Biochemist: The starting design is a 65-residue minibinder against N-acetylmuramoyl-L-alanine amidase.

Target sequence: MAGAKTWSKLGYETADEVTPGGRTIKKIILHCSATPEGEDYSIDTIDHSHKARNFSYYIDPDTKEKHYIGYHYIIKRDGTIVRCRPENVRGCHTSNHNYDSIGICYIGGCPARSVKDWNKQGKDTRTEAQKASINKLVRELKGKYGNPEVYGHRDFAAKACPSFDARTEFKNFK

Starting binder: QLDDDEFEAFFAAFEALYELTKDLPEEIISELFKKFYKYFLENDSDDDDDFEDFAEDLVKAYLNR

Structure prediction before any mutation:
């Protein structure tokens, strides 16, 4: 099948525009990757999977390459904060809520692979390093954008993601 | 209950595909990822190994073409 060659030539992708001067951010939305406890995943895998789902792309300001990661940040299990989609570019992570939000995804959110039906249930698998990094990042974003409220993906969709109640956890966060 | 497609081994199986394809041209990686995603959407398998096996078969078919 000539789908890949024809597909890219037909221009299925749409670009998201950079907003010079920044976007107005009213929400921080937390996500998980829905992956087994104890396992990390490459950023390139997420990028390619989001491309395969026809997410809009952004241009990496350093490399000038197209990237498709819908989240602004990914938090690896060791707490590493990976900057992905630029904050001045609209996210692609929560239907109807991308315009005014920052999306943060931690790697995890399901029980260990040895658990029967691990992929059918949510679990708060955040490591202590991930919790510390999420708290640090949320604090920085609240300072930058005038104290946006923190939500989980589950507050806007029928999902377990991010496998904990982010809204309650961050309600009085300082 | 979760509606459930979000918690299938989506990224886990894609990671296997990426590790098998990361040295191929970007256009080919993208093509194989789209074929895999289509397989994922069209198949009602709950067996984690089925998706990883399909990833291996996709790469083998490409390399042997």
């Amino acid at each position: 099948m000539a789908g890949a060659k024809t597909w890219s030539k037909l221009g299925y992708e749409t670009a998201d525009e950079v907003t010079p001067g920044g976007r107005t951010i009213k929400k921080i939305i937390l996500h998980c990757s829905a992956t087994p406890e104890g396992e990390d995943y490459s950023i390139d895998t997420i990028d390619h999977s989001h491309k395969a789902r026809n997410f809009s792309y952004y241009i990496d300001p350093d490399t000038k390459e197209k990237h498709y990661i819908g989240y602004h940040y990914i938090i690896k299990r060791d707490g590493t904060i990976v900057r992905c989609r630029p904050e001045n570019v609209r996210g692609c992570h929560t239907s109807n809520h991308n315009y005014d939000s920052i999306g943060i995804c931690y790697i995890g959110g399901c029980p260990a692979r040895s658990v029967k039906d691990w992929n059918k249930q949510g679990k708060d698998t955040r490591t202590e390093a991930q919790k510390a990094s999420i708290n640090k990042l949320v604090r920085e974003l609240k300072g930058k954008y005038g104290n946006p409220e923190v939500y989980g993906h589950r507050d806007f969709a029928a999902k377990a993601c991010p496998s904990f109640d982010a809204r309650t956890e961050f309600k009085n966060f300082k | 209950q979760l509606d459930d497609d979000e918690f299938e081994a989506f990224f886990a199986a894609f990671e296997a595909l990426y590790e098998l394809t990361k040295d191929l041209p970007e256009e080919i990686i993208s093509e194989l990822f789209k074929k895999f995603y289509k397989y994922f959407l069209e198949n009602d398998s709950d067996d984690d190994d089925d998706f990883e096996d399909f990833a291996e078969d996709l790469v083998k078919a490409y390399l042997n073409r």

How does it sit on the target?

Structural biologist: All structures and binding effects here are predicted, not measured. The binder's first two helices lie against a target helix that includes D44 through R53. In helix 1, binder E15 hydrogen-bonds to target S42 and T45, and binder Y18 to target D44. Helix 2 covers target H48, K51 and A52, while the binder's N-terminal loop reaches target A34. Binder D46 and E52 form salt bridges with target K120 and R113, respectively.

Biochemist: Is the mutant with E15→D and F33→M an improvement or a regression?

Structural biologist: A predicted regression, with no reliable pose. Aspartate keeps the charge of binder E15 but is a carbon shorter, so it may not reach target S42 and T45. Methionine removes the ring that rests on target H48 and S49. Either could be responsible, and the starting design stays.

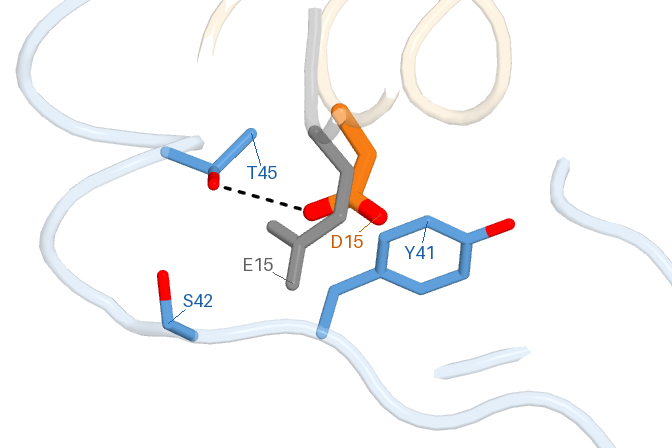
Binder E15→D beside target Y41, S42 and T45, with the old side chain gray, the new one orange and target residues blue. Each close-up shows one of several predicted models, with close polar atoms joined by dashes; the description keeps to bonds found in a majority of the models.

Biochemist: Up, down or flat: binding after A9→F, E31→K and D46→Q?

Structural biologist: Sharply down in the prediction, and the mutant cannot be placed with confidence. Glutamine cannot keep the salt bridge to target K120, and phenylalanine may crowd target W118 and N119, which the alanine only brushes. Binder E31 has no steady contact to lose.

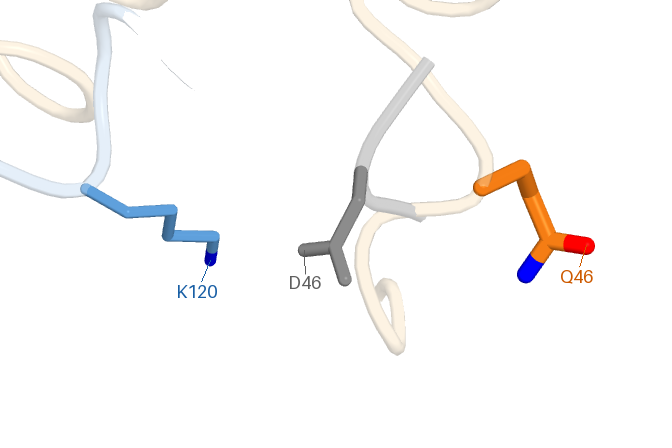
Binder D46→Q near target K120, with the mutant laid onto the earlier pose.

Biochemist: How do E6→W, F10→S and E26→S alter recognition of the target?

Structural biologist: Predicted recognition worsens greatly, and no clear pose emerges. Binder F10 lies against target S49 and R53, while binder E26 hydrogen-bonds to target H48 and pairs with target K51. Small serines probably give up much of that. Tryptophan also adds bulk where the glutamate merely grazes target K159.

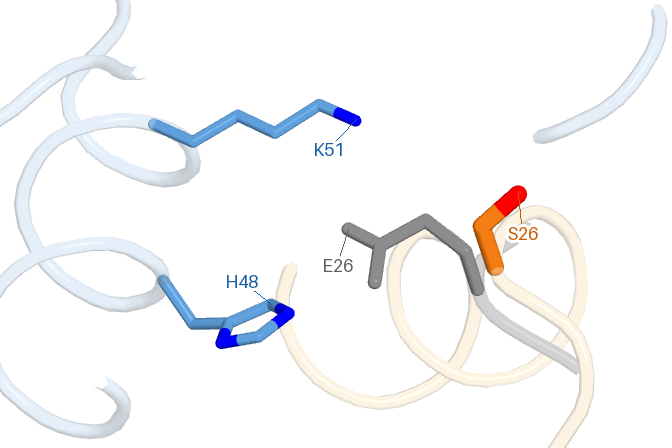
Binder E26→S near target H48 and K51, with the mutant laid onto the earlier pose.

Biochemist: Do E15→D and I29→L loosen the binder's hold?

Structural biologist: Yes, the modelled hold is much weaker, with no dependable pose. The shorter acid may again miss target S42 and T45, and leucine's different branching may fit less well on target H48. Both mutants containing E15→D lose ground, though neither tests it alone.

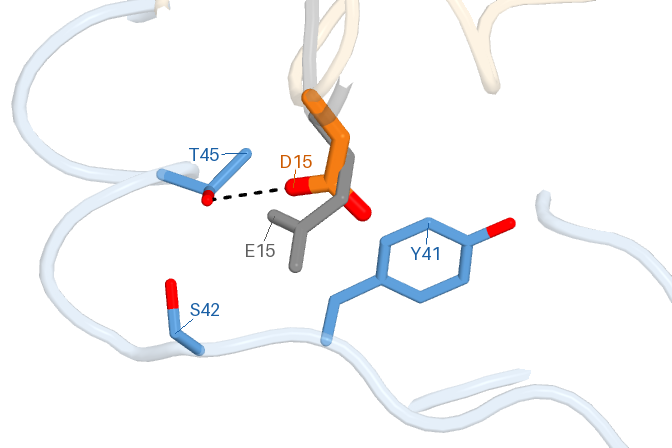
Binder E15→D with target Y41, S42 and T45.

Biochemist: Do A12→M and S30→D reduce affinity?

Structural biologist: No, predicted affinity increases. Binder A12 touches only target Y41, whereas methionine also reaches target T35, P36 and W118, a largely nonpolar patch that should suit a long, flexible side chain. Aspartate turns the serine's hydrogen bond with target K51 into a salt bridge and hydrogen-bonds to target H48.

The pose shifts: binder E26 loses its bonds to those same residues, and the backbone of binder F11 gains a hydrogen bond to target Y41. The credit cannot be divided, and both replacements carry forward into the best design so far.

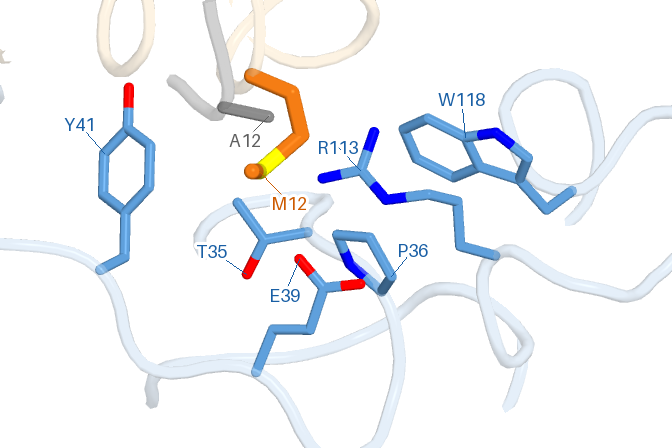
Binder A12→M among target T35, P36, Y41 and W118.

Biochemist: Are F14→Y and Y18→T an improvement or a regression on that design?

Structural biologist: A computed regression, leaving the placement uncertain. The ring of binder Y18 spans target D44, T45 and H48, which threonine is probably too small to do. Tyrosine at position 14 adds a hydroxyl that may fit poorly near target S49. Neither is kept.

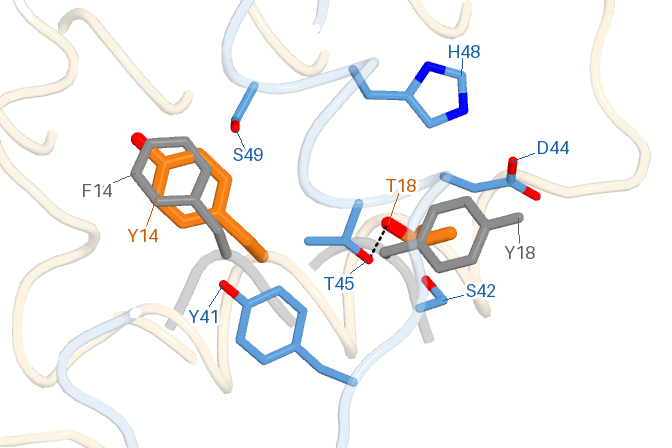
Binder Y18→T and F14→Y beside target D44, T45, H48 and S49.

Biochemist: Is binding up, down or flat after E8→Q and F11→Y?

Structural biologist: About flat, as predicted. Glutamine rests on target A34 just as glutamate does. Tyrosine keeps the phenylalanine's contacts with target S33, T35 and Y41 and adds target A34, while binder E26 gains a salt bridge to target K5. These additions bring no evident benefit, so the best design so far stays.

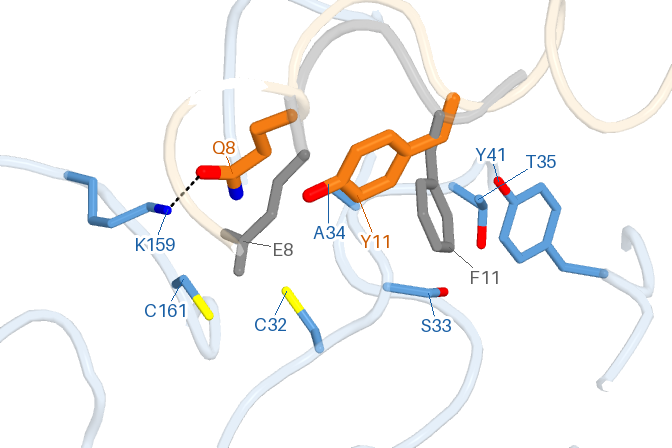
Binder F11→Y and E8→Q near target S33, A34, T35 and Y41.

Biochemist: What do A9→L, E15→K and F33→W do to recognition?

Structural biologist: Modelled recognition becomes far worse, without a trustworthy pose. Lysine reverses the charge at position 15 and cannot accept hydrogen bonds from target S42 and T45. Tryptophan may be too large against target H48 and S49, and leucine adds bulk near target N119.

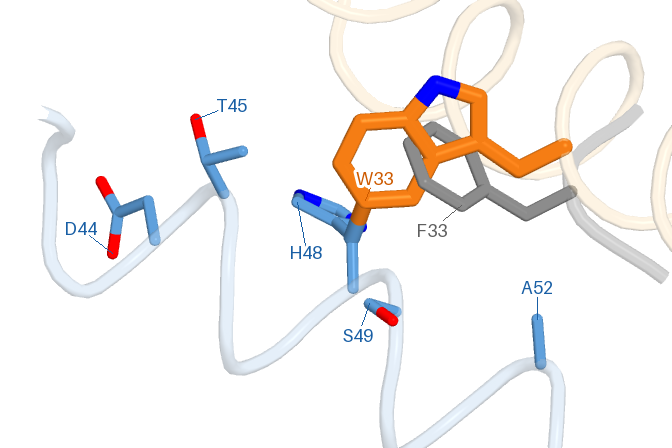
Binder F33→W beside target H48, S49 and A52.

Biochemist: Is the hold reduced by D4→P, F7→Q and E8→A?

Structural biologist: Yes, the predicted hold is greatly reduced, and the pose is unresolved. In the best design so far, binder F7 lies on target R53, binder E8 meets target A34, and binder D4 skims target R53 and K159. Losing the ring and the acids could unseat this loop, as could proline's backbone constraint.

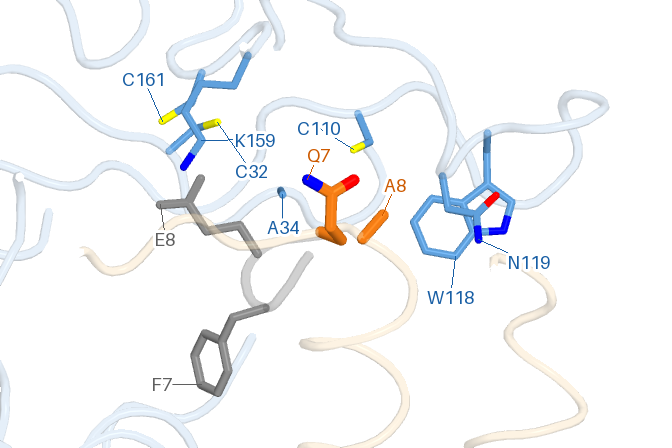
Binder E8→A and F7→Q near target A34, C110, W118 and N119, with the mutant laid onto the earlier pose.

Biochemist: Does affinity fall with D5→A, A9→S and F11→N?

Structural biologist: No, computed affinity rises. Binder A9 hardly meets the target, but serine hydrogen-bonds to the backbone of target A34, and its own backbone bonds to target N119. Asparagine gives up some of the phenylalanine's contacts, stays against target Y41 and hydrogen-bonds to the backbone of target S33. Alanine at position 5 forfeits a salt bridge to target K159.

As the pose shifts, binder F7 leaves target R53 for target A34, C110 and K120. Small polar side chains may let the loop settle against exposed target backbone, though no replacement is tested separately. All three carry forward.

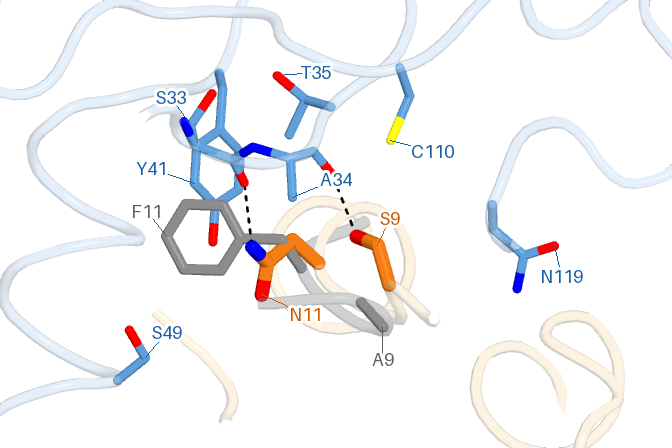
Binder F11→N and A9→S among target S33, A34, Y41 and N119.

Biochemist: Improvement or regression with D23→G and D48→V?

Structural biologist: A predicted improvement. Binder D48 only grazes target W118 and N119, whereas valine sits against target N119. Glycine loses a faint contact with target A2. A nonpolar side chain may be easier to bury at position 48, or glycine may relax the loop between binder helices 1 and 2. Both join the best design so far.

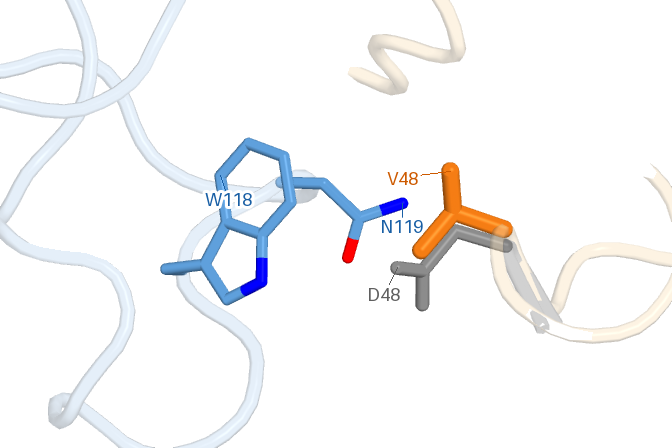
Binder D48→V beside target W118 and N119.

Biochemist: Which way does binding go with E8→A and E15→Q?

Structural biologist: Down, in the prediction. Glutamine keeps the hydrogen bonds to target S42 and T45, and alanine settles on target W118 and N119, whereas binder E8 makes only glancing contacts. But the pose shifts, and binder F7 loses target C110, K120 and Q121. That may outweigh binder D4's new contacts with target K159 and A160.

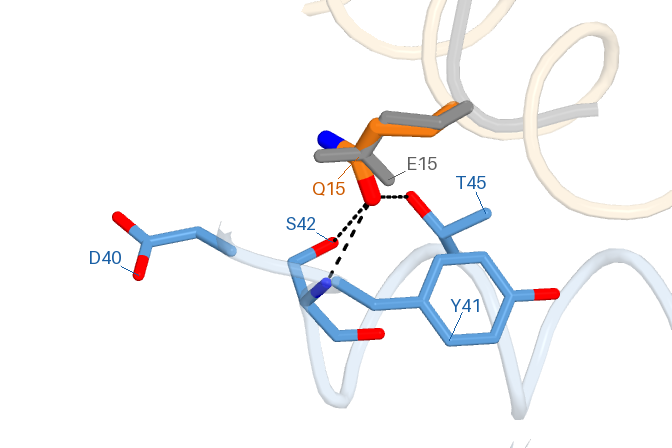
Binder E15→Q beside target D40, Y41, S42 and T45.

Biochemist: How does recognition change with F10→S, Y18→K and F40→L?

Structural biologist: It is predicted to worsen greatly. Lysine keeps the tyrosine's neighbours and trades its hydrogen bond to target D44 for a salt bridge. However, leucine loses the packing on target K5, and serine loses light contacts with target K5 and N119. The binder shifts, its A5 reaching target F55, Y71 and H93 while its F7 loses the same partners as before. A new salt bridge evidently guarantees little.

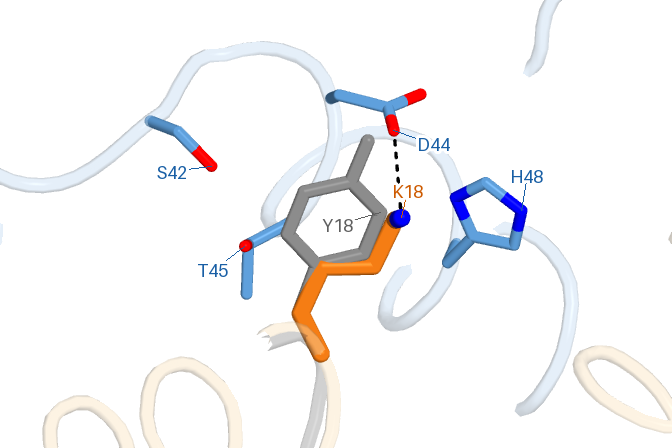
Binder Y18→K beside target S42, D44, T45 and H48.

Biochemist: Do F10→Q and E15→H weaken the hold?

Structural biologist: Yes, the expected hold is far weaker. Histidine still touches target Y41 but loses the hydrogen bonds to target S42 and T45, perhaps because its ring cannot match glutamate's reach and geometry. Glutamine finds no steady partner. In the shifted pose, the backbone of binder D3 bonds to target H93, T94 and N98, and binder F7 again leaves its patch.

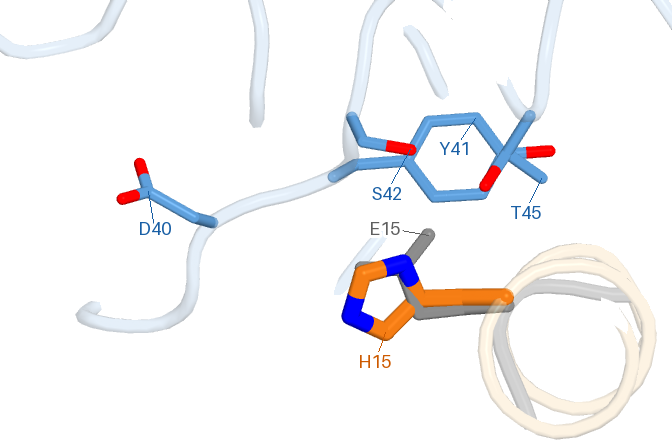
Binder E15→H beside target D40, Y41, S42 and T45.

Biochemist: Do Q1→N, E8→A and E15→Q lower affinity?

Structural biologist: Yes, predicted affinity drops steeply. Positions 8 and 15 make the same contacts as in the earlier double mutant, and asparagine meets target K159, where binder Q1 has no stable partner. Binder F7 is displaced again, despite new contacts elsewhere with target N119 and K120. The contacts do not explain why adding Q1→N deepens the loss.

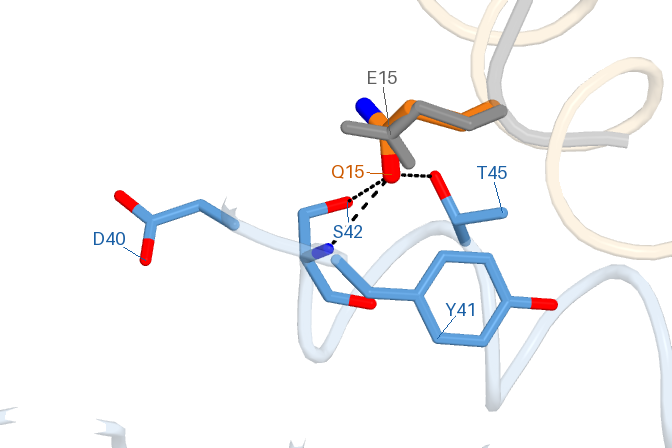
Binder E15→Q with target D40, Y41, S42 and T45.

Biochemist: Is the mutant with E8→A, L24→M and K60→E an improvement or a regression?

Structural biologist: A large computed regression. Positions 24 and 60 make no steady target contact before or after, so any effect of theirs is presumably indirect. Alanine again lies on target W118 and N119, and binder F7 parts from target C110, K120 and Q121. New hydrogen bonds from binder S9 and N11 apparently fail to compensate.

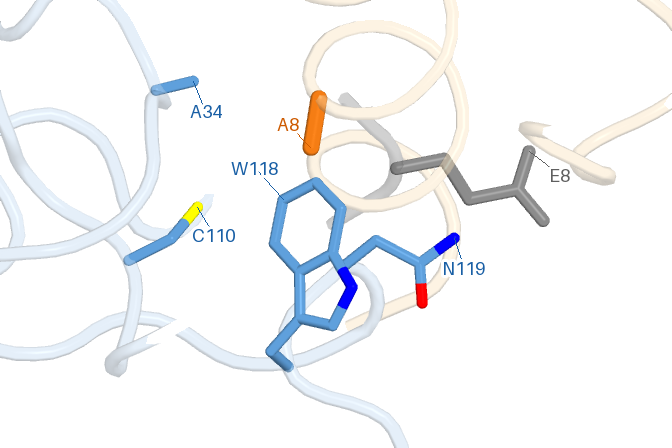
Binder E8→A near target A34, C110, W118 and N119, with the old binder laid onto the new pose.

Biochemist: Up, down or flat after D4→P and E8→A?

Structural biologist: Predicted binding is far down. Position 4 has no stable contact as either residue, while alanine's packing and the displacement of binder F7 recur. Every mutant containing E8→A fares worse, suggesting that alanine lets the loop settle unfavorably, but it always comes with other replacements.

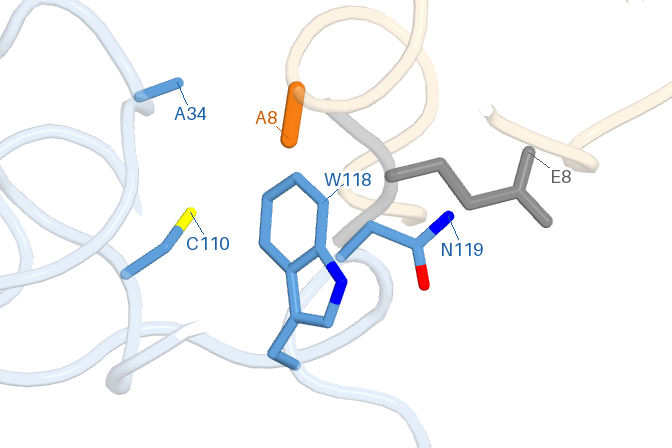
Binder E8→A beside target A34, C110, W118 and N119, with the old binder superimposed on the new pose.

Biochemist: How do S9→E, F14→W and F40→A affect recognition?

Structural biologist: Modelled recognition worsens. Glutamate, possibly too long for this spot, loses the hydrogen bonds that binder S9 makes with target A34 and N119. Alanine loses target K5. Tryptophan keeps target S49 and adds target A52, and binder N11 gains a hydrogen bond to target Y41, but binder F7 slips from its patch.

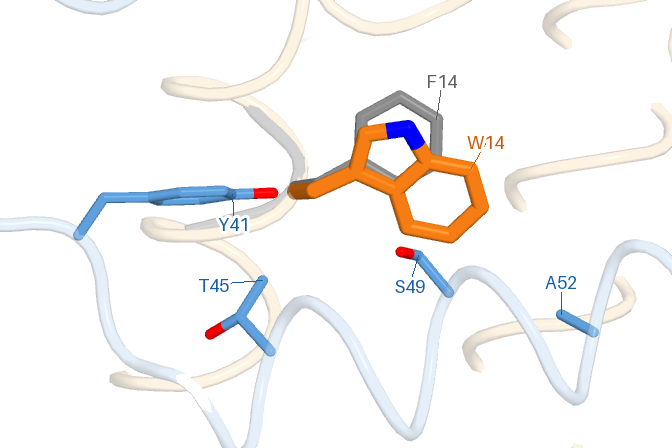
Binder F14→W beside target Y41, T45, S49 and A52.

Biochemist: Which design is best overall?

Structural biologist: The one carrying D5→A, A9→S, F11→N, A12→M, D23→G, S30→D and D48→V. Its predicted binding is far better than the starting design's, and its interface is modelled with confidence.

Final binder: QLDDAEFESFNMAFEALYELTKGLPEEIIDELFKKFYKYFLENDSDDVDDFEDFAEDLVKAYLNR

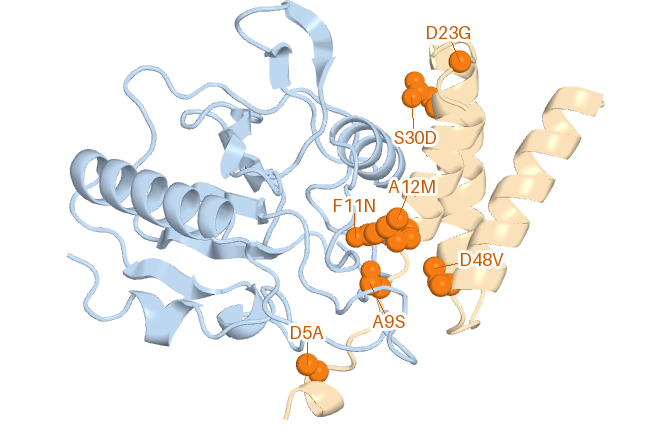
The whole final complex, with the target pale blue, the binder pale orange and side chains that differ from the start as orange spheres.

Biochemist: What does this target want from a binder?

Structural biologist: Because the replacements come in groups, individual preferences are inferences. Against the target's loops, the predictions favor an aromatic binder F7 on target C110, K120 and Q121, small polar binder S9 and N11 bonding to target backbone, and a long nonpolar binder M12 reaching target P36 and W118. Nearby, they favor binder V48 on target N119 and an acidic binder D46 beside target K120.

Along the target helix, they favor a full-length glutamate at binder position 15 for target S42 and T45, the rings of binder F14, Y18 and F33 across target D44 to S49, and an acidic binder D30 facing target H48 and K51.

They disfavor mutants that replace binder E15, put alanine at position 8 or a large side chain at position 9, or remove the ring at position 18. Added contacts also do not appear to pay when binder F7 is pulled from its seat.